User: My target is a bacterial DUF721 domain-containing protein: MRRSKTQKIEELVKIVLKEQGLDVKLKELELIKAWEVVIGKNVANATTNLYVKNRKLYVQLRSSIIRNELMLIKTGLIRALNKEVDEQVIDDIVVR
My starting design is a nanobody: DVQLVESGGGLVQPGGSLRLSCAASGFLFDIWIMGWFRQAPGKEREFIGAIRELLGRTYYADSEQGRFTISRDNSKNTLYLQMNSLRPEDTAVYYCAKHKGLLGRVYGVSDYDYWGQGTLVTVSS

Predicted complex (target, then binder):
């Protein structure tokens, strides 16, 4: 089976990204972008800070009511976020 | 690819009962908010109710006055709407819908991004 030049270049890019750890960072960025899609616009608008560190998504919210609701759905939210990016990027959510 | 297929509509006499089904696929059915809406001829889509499974809560429009019950069977990926004491003004196309988020407002048409094709319910003598 013959491979095109584009297919060979794509394979090399994946190897370089993995060796530099950039593949993990790209998936973390995809998960952060998925936040609004998964959680809904109202909660996203109440989010003041959002980042991934050590497989945990850190979320800062300005509403204690929304914060408490997030804690109740934490497991389902982790499943939805990972499913959206088709990879197990996070295993916990830390709400502040 | 998200798919929602309503069924169970038909002709029913005033005072009768009907159960609608919504077969869902293409998403994590057990965590997303699901809703029921209806659209009578010449009118806009009207919120009936929603189920927020992760919080164990159901929500109903005041207009249904306790006549409708939303339930789900997660093993069959199926949402149900049980309608009792049906009236001619309940005649409409009934839609199930998948919510855009896991939290937030449940009653707006714009809060939902995927819709079924609808099932017709006619309440008439």
């Amino acid at each position: 089976m013959r491979r095109s030049k584009t297919q060979k270049i794509e394979e090399l890019v994946k190897i370089v990204l993995k060796e530099q750890g950039l593949d993990v960072k790209l998936k973390e960025l995809e998960l952060i972008k998925a936040w609004e899609v998964v959680i809904g616009k109202n909660v996203a608008n109440a989010t003041t800070n959002l980042y991934v560190k050590n497989r945990k998504l850190y979320v800062q919210l300005r509403s204690s009511i929304i914060r408490n609701e997030l804690m109740l759905i934490k497991t389902g939210l982790i499943r939805a976020l990972n499913k959206e990016v088709d990879e197990q990027v996070i295993d916990d959510i830390v709400v502040r | 690819d998200v798919q929602l297929v309503e069924s169970g509509g038909g002709l029913v006499q005033p005072g009768g009962s009907l159960r609608l089904s919504c077969a869902a696929s293409g998403f994590l059915f057990d965590i997303w908010i699901m809703g029921w809406f209806r659209q009578a001829p010449g009118k806009e889509r009207e919120f009936i109710g929603a189920i927020r499974e992760l919080l164990g809560r159901t929500y109903y429009a005041d207009s249904e006055q306790g006549r409708f019950t939303i339930s789900r069977d997660n093993s069959k990926n199926t949402l149900y709407l049980q309608m009792n004491s049906l009236r001619p003004e309940d005649t409409a196309v009934y839609y199930c819908a998948k919510h855009k988020g896991l939290l937030g407002r449940v009653y707006g048409v714009s809060d939902y991004d995927y819709w079924g094709q609808g099932t017709l319910v006619t309440v008439s003598s």
How does it sit on the target?

Reply: The prediction does not settle on a placement. All structures and binding outcomes here are computed, and none is measured. Numbering runs sequentially along each chain, without an antibody scheme, and "the parent" means the best design so far.

User: Would I31V in the binder's CDR1 compromise its hold?

Reply: Unlikely; the hold is predicted to tighten. The binder now takes a defined position, with Val31 against Gly76 in a target helix. Glycine lets neighbours approach closely, so valine, one carbon smaller than isoleucine, may fit better. This variant becomes the parent.

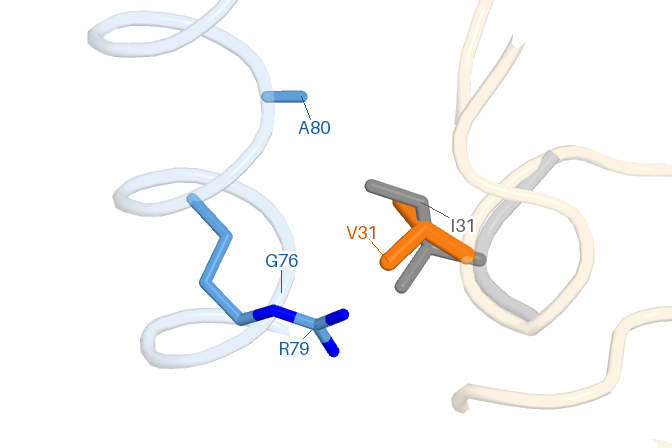
I31V near target Gly76, Arg79 and Ala80, with the old side chain gray, the new one orange and target residues blue. Only one of the repeated predictions is pictured each time, with dashes for its possible hydrogen bonds; the description keeps to bonds found in a majority of the models.

User: Does L102Y in CDR3 lose or gain affinity?

Reply: It loses a great deal of predicted affinity. The parent's Leu102 forms a backbone hydrogen bond with target Val38 and nestles among Val38, Ile73 and Leu77. Tyrosine leaves no reliable placement, perhaps because its ring is too bulky for that hydrophobic pocket.

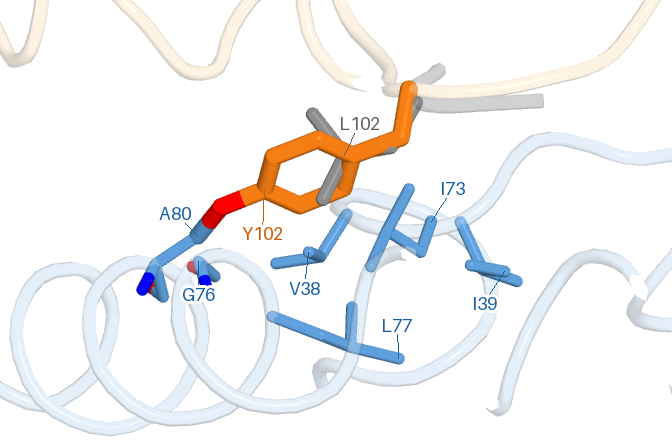
L102Y among target Val38, Ile73 and Leu77.

User: Suppose someone swaps in V31A. Is that an upgrade?

Reply: No, a predicted downgrade. Val31 rests on target Gly76, whereas with alanine the binder's position becomes uncertain. A lone methyl group may be too short to maintain the contact.

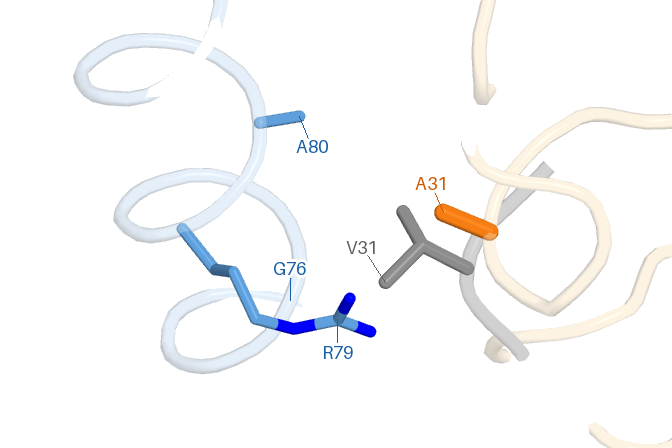
V31A beside target Gly76, Arg79 and Ala80.

User: Evaluate the effect of V31T on affinity.

Reply: Predicted affinity decreases, and no dependable arrangement emerges. Threonine has nearly valine's shape but replaces a methyl with a hydroxyl, suggesting that the contact with target Gly76 prefers a nonpolar surface.

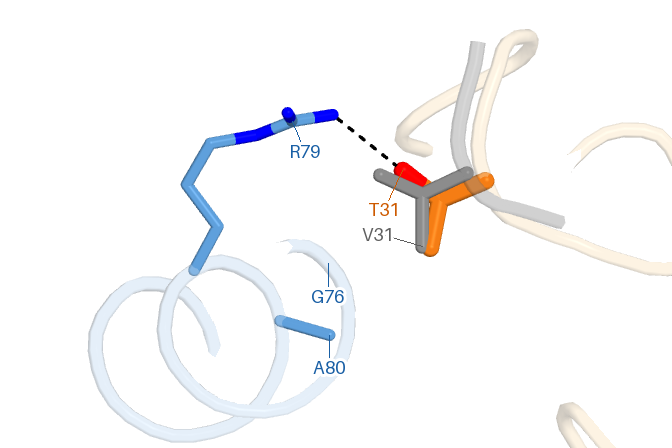
V31T beside target Gly76, Arg79 and Ala80.

User: How should L28T rank against the parent?

Reply: Far below it in modelled binding. Leu28 in CDR1 lies against target Arg79 and Lys83, whose long hydrocarbon stems can support a leucine. The threonine variant has no clear placement, plausibly because it cannot cover those stems.

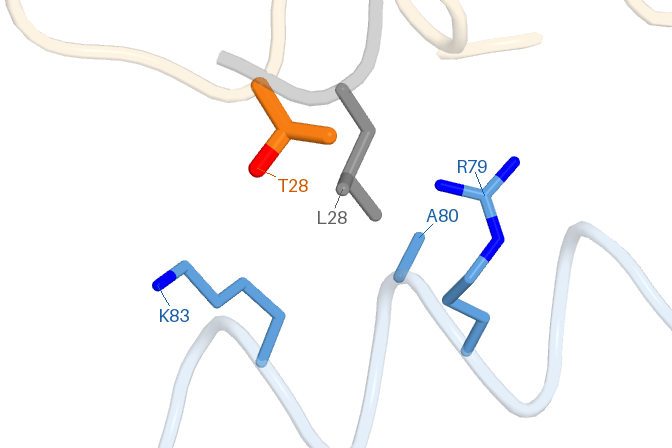
L28T near target Arg79, Ala80 and Lys83.

User: What is the expected outcome of L103P?

Reply: Greatly diminished binding is expected. Leu103 in CDR3 bridges target Ile39, Val43, Glu69, Leu70 and Ile73. With proline the complex is uncertain; its short ring probably gives up that reach while constraining the loop.

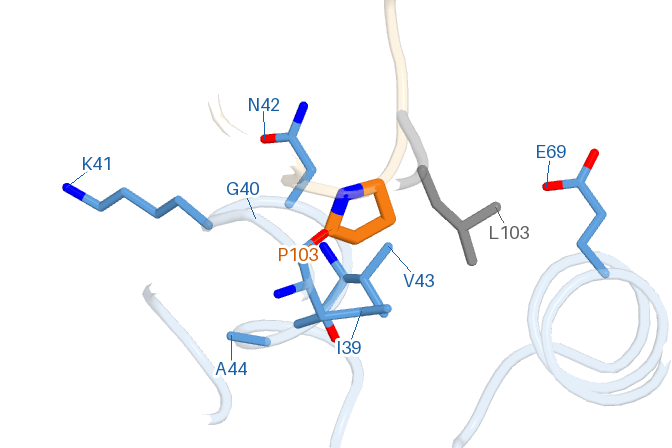
L103P overlaid on the parent's pose, near target Ile39, Val43 and Glu69.

User: Would D30E compromise the hold?

Reply: Yes, severely, according to the prediction. Asp30 in CDR1 forms a salt bridge with target Arg79. Glutamate keeps the charge, yet the binder no longer settles, so the extra methylene may spoil the pair's geometry.

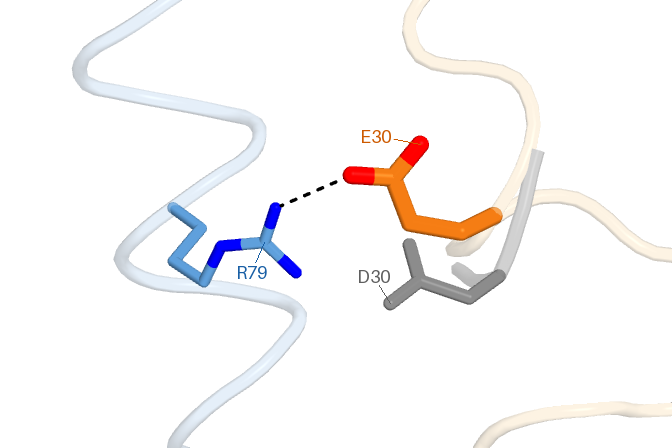
D30E beside target Arg79.

User: Does L102F lose or gain affinity?

Reply: It is predicted to lose heavily. Leucine fits among target Val38, Ile73 and Leu77, while phenylalanine yields no trustworthy complex. Since it lacks tyrosine's hydroxyl, the ring itself looks like the problem in both variants.

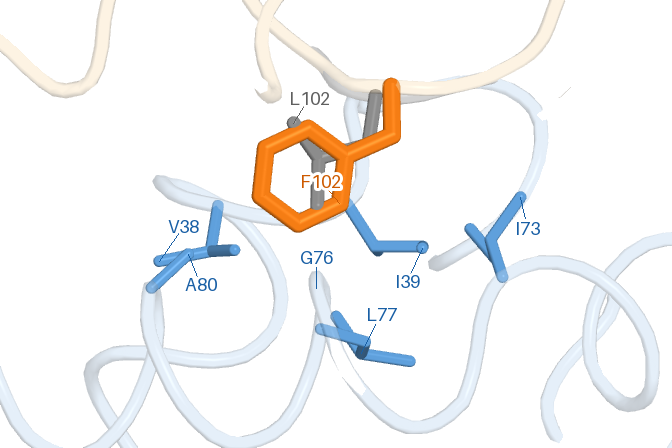
L102F overlaid on the parent's pose, among target Val38, Ile73 and Leu77.

User: Would swapping in V31Q be an upgrade?

Reply: No, a large computed downgrade. Valine's contact with target Gly76 gives way to an unresolved placement. Glutamine is longer and polar, and probably suits this close approach poorly.

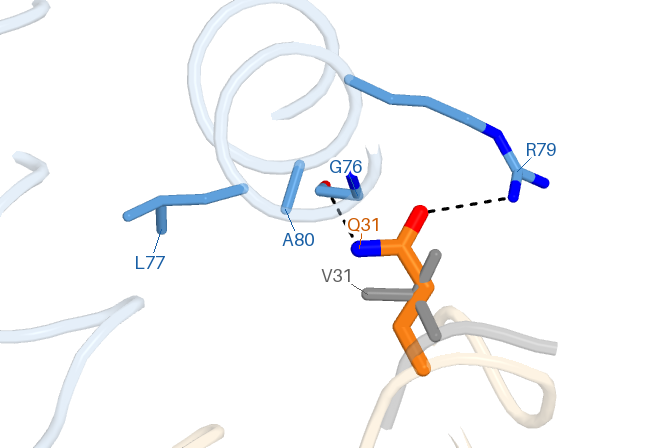
V31Q near target Gly76, Leu77, Arg79 and Ala80.

User: Evaluate the effect of L102I.

Reply: There is no discernible effect on predicted affinity. Isoleucine keeps the backbone bond to target Val38 and the contacts with Val38, Ile73 and Leu77, and also reaches Ile39. The pocket seems to accept either aliphatic shape. The parent keeps Leu102.

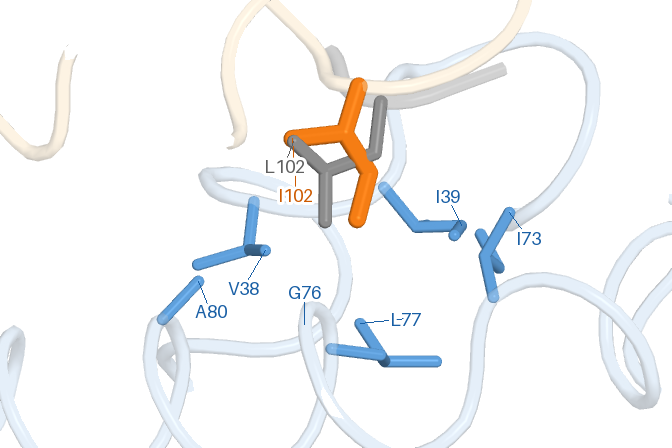
L102I among target Val38, Ile39, Ile73 and Leu77.

User: Where does L54I rank against the parent?

Reply: Below it in predicted binding. Leu54 in CDR2 leans on target Ile73 and Gly76, but the isoleucine variant cannot be placed reliably. Branching nearer the backbone may fit this helix face less well.

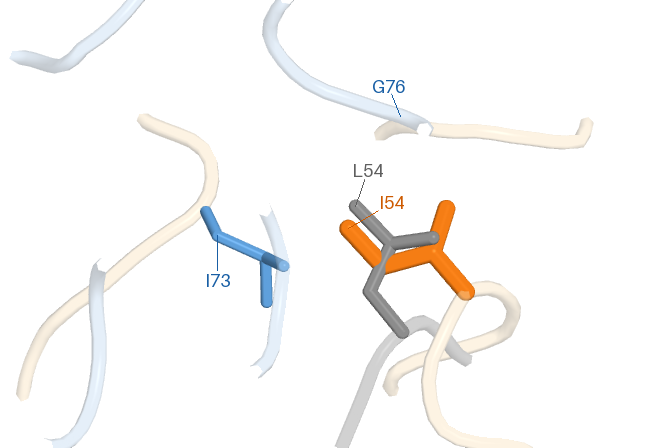
L54I beside target Ile73 and Gly76.

User: What outcome is expected from L103F?

Reply: Diminished binding is expected. Leucine's contacts with target Ile39, Val43, Glu69, Leu70 and Ile73 give way to an uncertain complex. Phenylalanine is also hydrophobic, so the difficulty is probably size or shape.

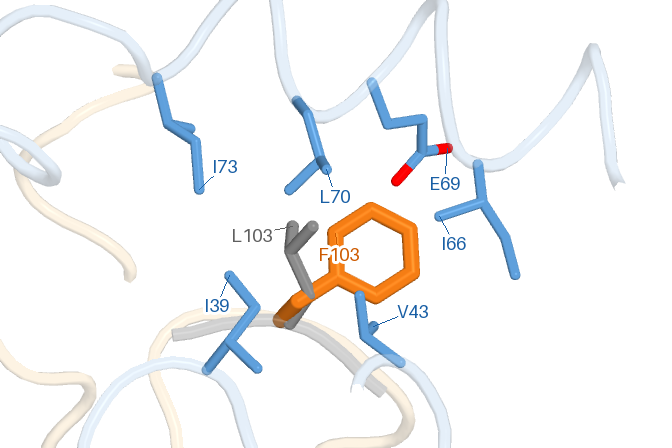
L103F among target Ile39, Val43, Leu70 and Ile73.

User: Is R105P likely to compromise the hold?

Reply: Unlikely; the modelled hold tightens. Arg105 in CDR3 has no lasting target contact, and proline only grazes target Asn42. Contacts explain little here, though proline might stiffen the loop helpfully. The substitution is carried forward.

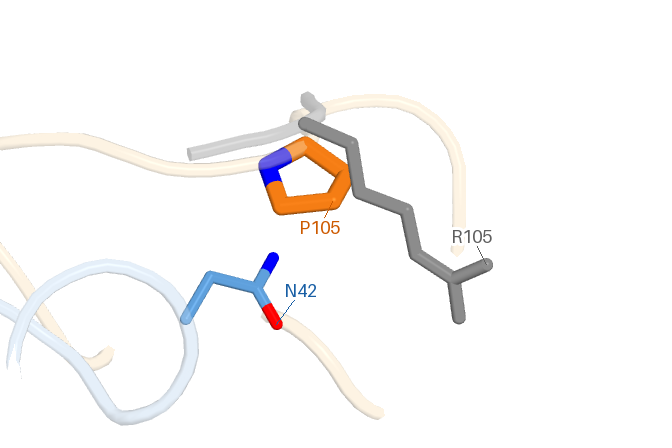
R105P near target Asn42.

User: Does L54Q lose or gain affinity relative to this parent?

Reply: It gains predicted affinity. Glutamine preserves leucine's contacts with target Ile73 and Gly76 and adds a hydrogen bond to the Gly76 backbone. That bond plausibly supplies the gain, from a side chain without isoleucine's early branch. Gln54 joins the parent.

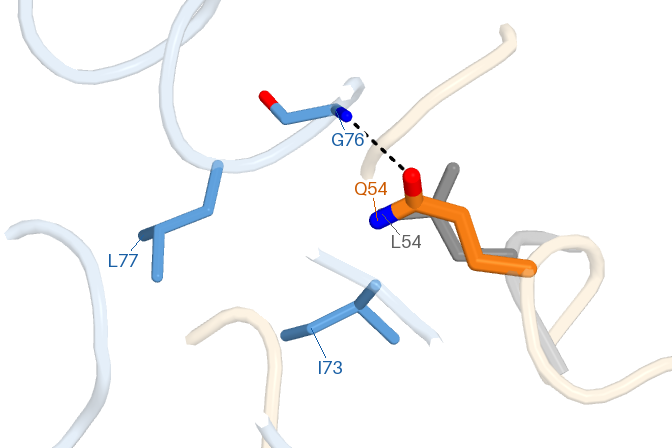
L54Q beside target Ile73, Gly76 and Leu77.

User: Suppose L102F goes into this updated parent. Is it an upgrade?

Reply: No, again a steep predicted downgrade. Leu102 here bonds to the backbone of target Val38 and touches Val38, Ile73, Leu77 and Ala80. Phenylalanine unsettles the placement, so the changes elsewhere apparently make no room for a ring.

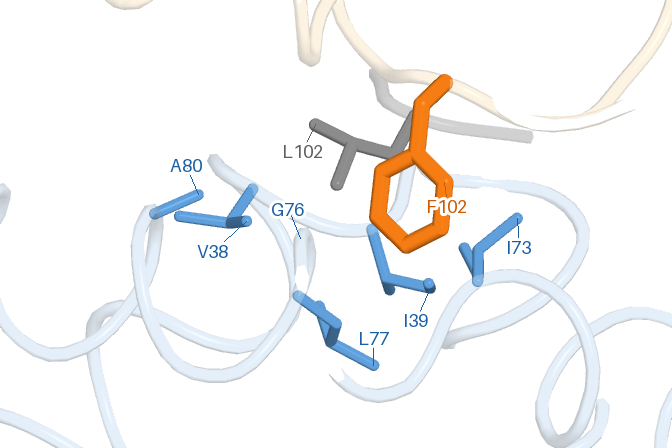
L102F overlaid on the parent's pose, near target Val38, Ile73, Leu77 and Ala80.

User: Evaluate the effect of G101Y on affinity.

Reply: Computed affinity increases. Gly101 in CDR3 only skims target Val37, Val38, Ile39 and Gly40, while tyrosine lies against that whole stretch. Binder Leu102 loses contact with target Ile73 and Ala80, and binder Leu103 loses a backbone hydrogen bond to target Ile39, but the ring's coverage seems to outweigh this. Tyr101 is kept.

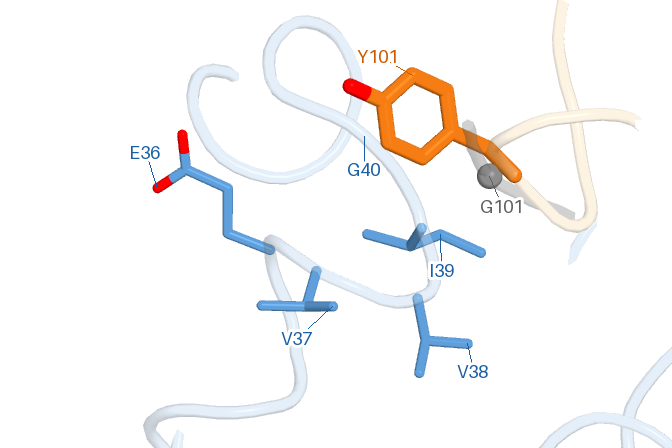
G101Y along target Val37, Val38, Ile39 and Gly40.

User: How does Y101L rank against that parent?

Reply: Below it in expected binding. Leucine retains the contacts with target Ile39 and Gly40 but gives up Val37 and Val38, and binder Leu103 slips off target Leu70. A broad ring probably covers this stretch better, and Tyr101 stays.

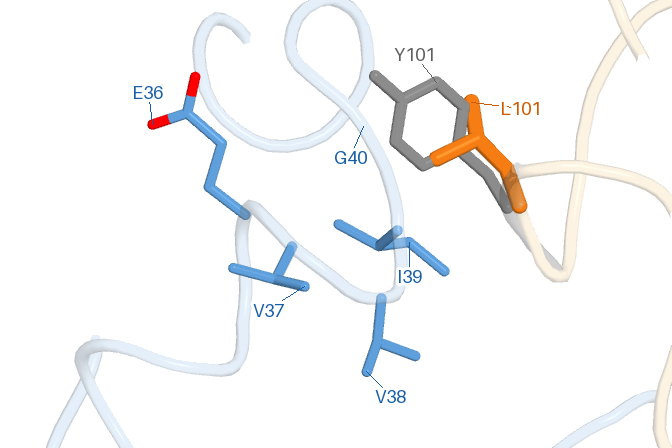
Y101L along target Val37, Val38, Ile39 and Gly40.

User: What is the expected outcome of R52N?

Reply: Improved binding is expected. Neither residue at this CDR2 position consistently touches the target, so the effect looks indirect. Binder Leu55 now meets target Glu69, and binder Arg57 forms a salt bridge with it. In CDR3, Leu102 regains target Ile73 while Leu103 loses target Leu70. Removing a bulky charge may let the loops resettle. Asn52 is carried forward.

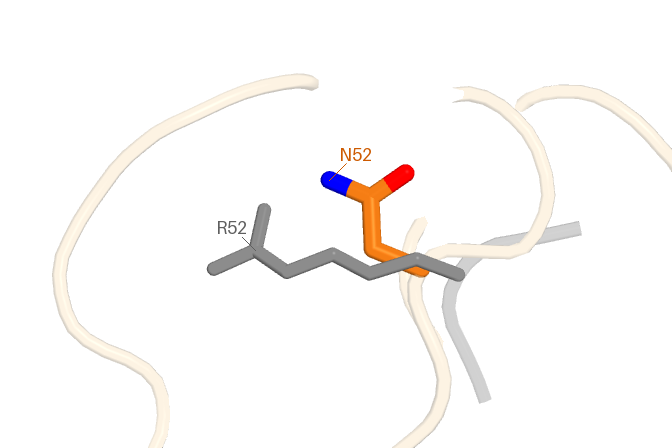
R52N, with no target residue close enough to be drawn.

User: Would V31M compromise the hold?

Reply: Yes, the predicted hold weakens sharply. Methionine touches target Gly76 as valine does, but binder Leu102 loses target Ala80. That small change hardly explains so large a drop, though the longer side chain may wedge the surfaces apart. Val31 stays.

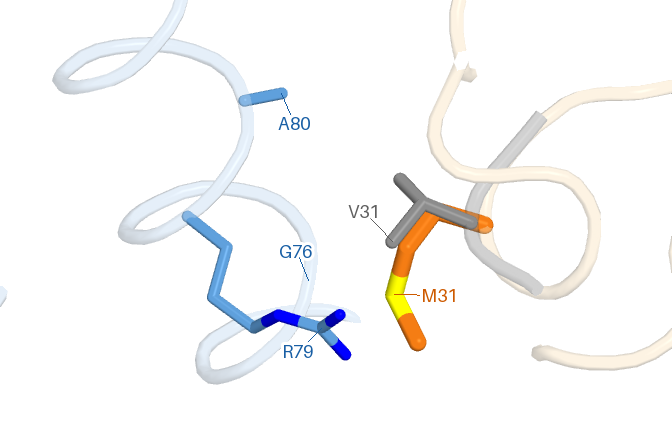
V31M beside target Gly76, Arg79 and Ala80.

User: Which design ranks best overall?

Reply: The variant carrying I31V, R52N, L54Q, G101Y and R105P, which ranks far above the start in predicted binding and has a confidently modelled interface. Its sequence is: DVQLVESGGGLVQPGGSLRLSCAASGFLFDVWIMGWFRQAPGKEREFIGAINEQLGRTYYADSEQGRFTISRDNSKNTLYLQMNSLRPEDTAVYYCAKHKYLLGPVYGVSDYDYWGQGTLVTVSS

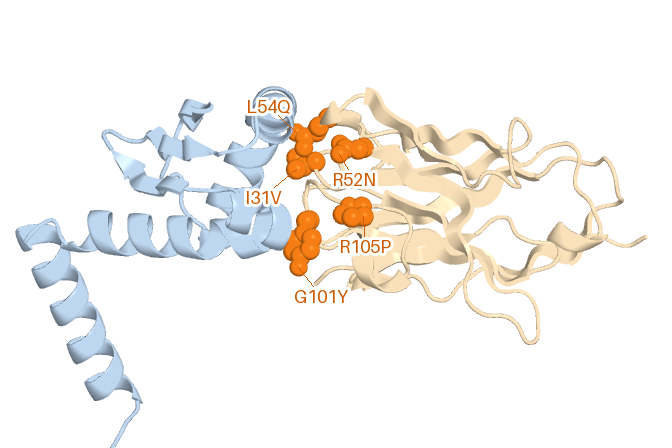
The final complex, with the target pale blue, the binder pale orange and side chains that differ from the start as orange spheres.

User: What does this target want from a binder?

Reply: The predictions favor closely fitted hydrophobic side chains on a mostly helical site. In CDR3, they favor tyrosine at 101 across target Val37 to Gly40, and leucine or isoleucine at 102, filling the neighbouring pocket and bonding to target Val38 through the backbone. Leucine at 103 spans target Ile39, Val43, Glu69 and Ile73.

In CDR1, they favor leucine at 28 against target Arg79, Ala80 and Lys83, aspartate at 30 paired with Arg79, and valine at 31 over Gly76. In CDR2, glutamine at 54 combines packing with a hydrogen bond to the target backbone. Binder Trp32, Leu55 and Arg57 also make contact, though no variant tests them, while Asn52 and Pro105 seem to help indirectly.

The predictions disfavor aromatic rings at binder positions 102 and 103, proline at 103, and larger, smaller or polar replacements for Val31. They also disfavor threonine at 28 and glycine or leucine at 101. Even the conservative D30E and L54I lower predicted affinity, so length and branching appear to matter alongside charge and hydrophobicity.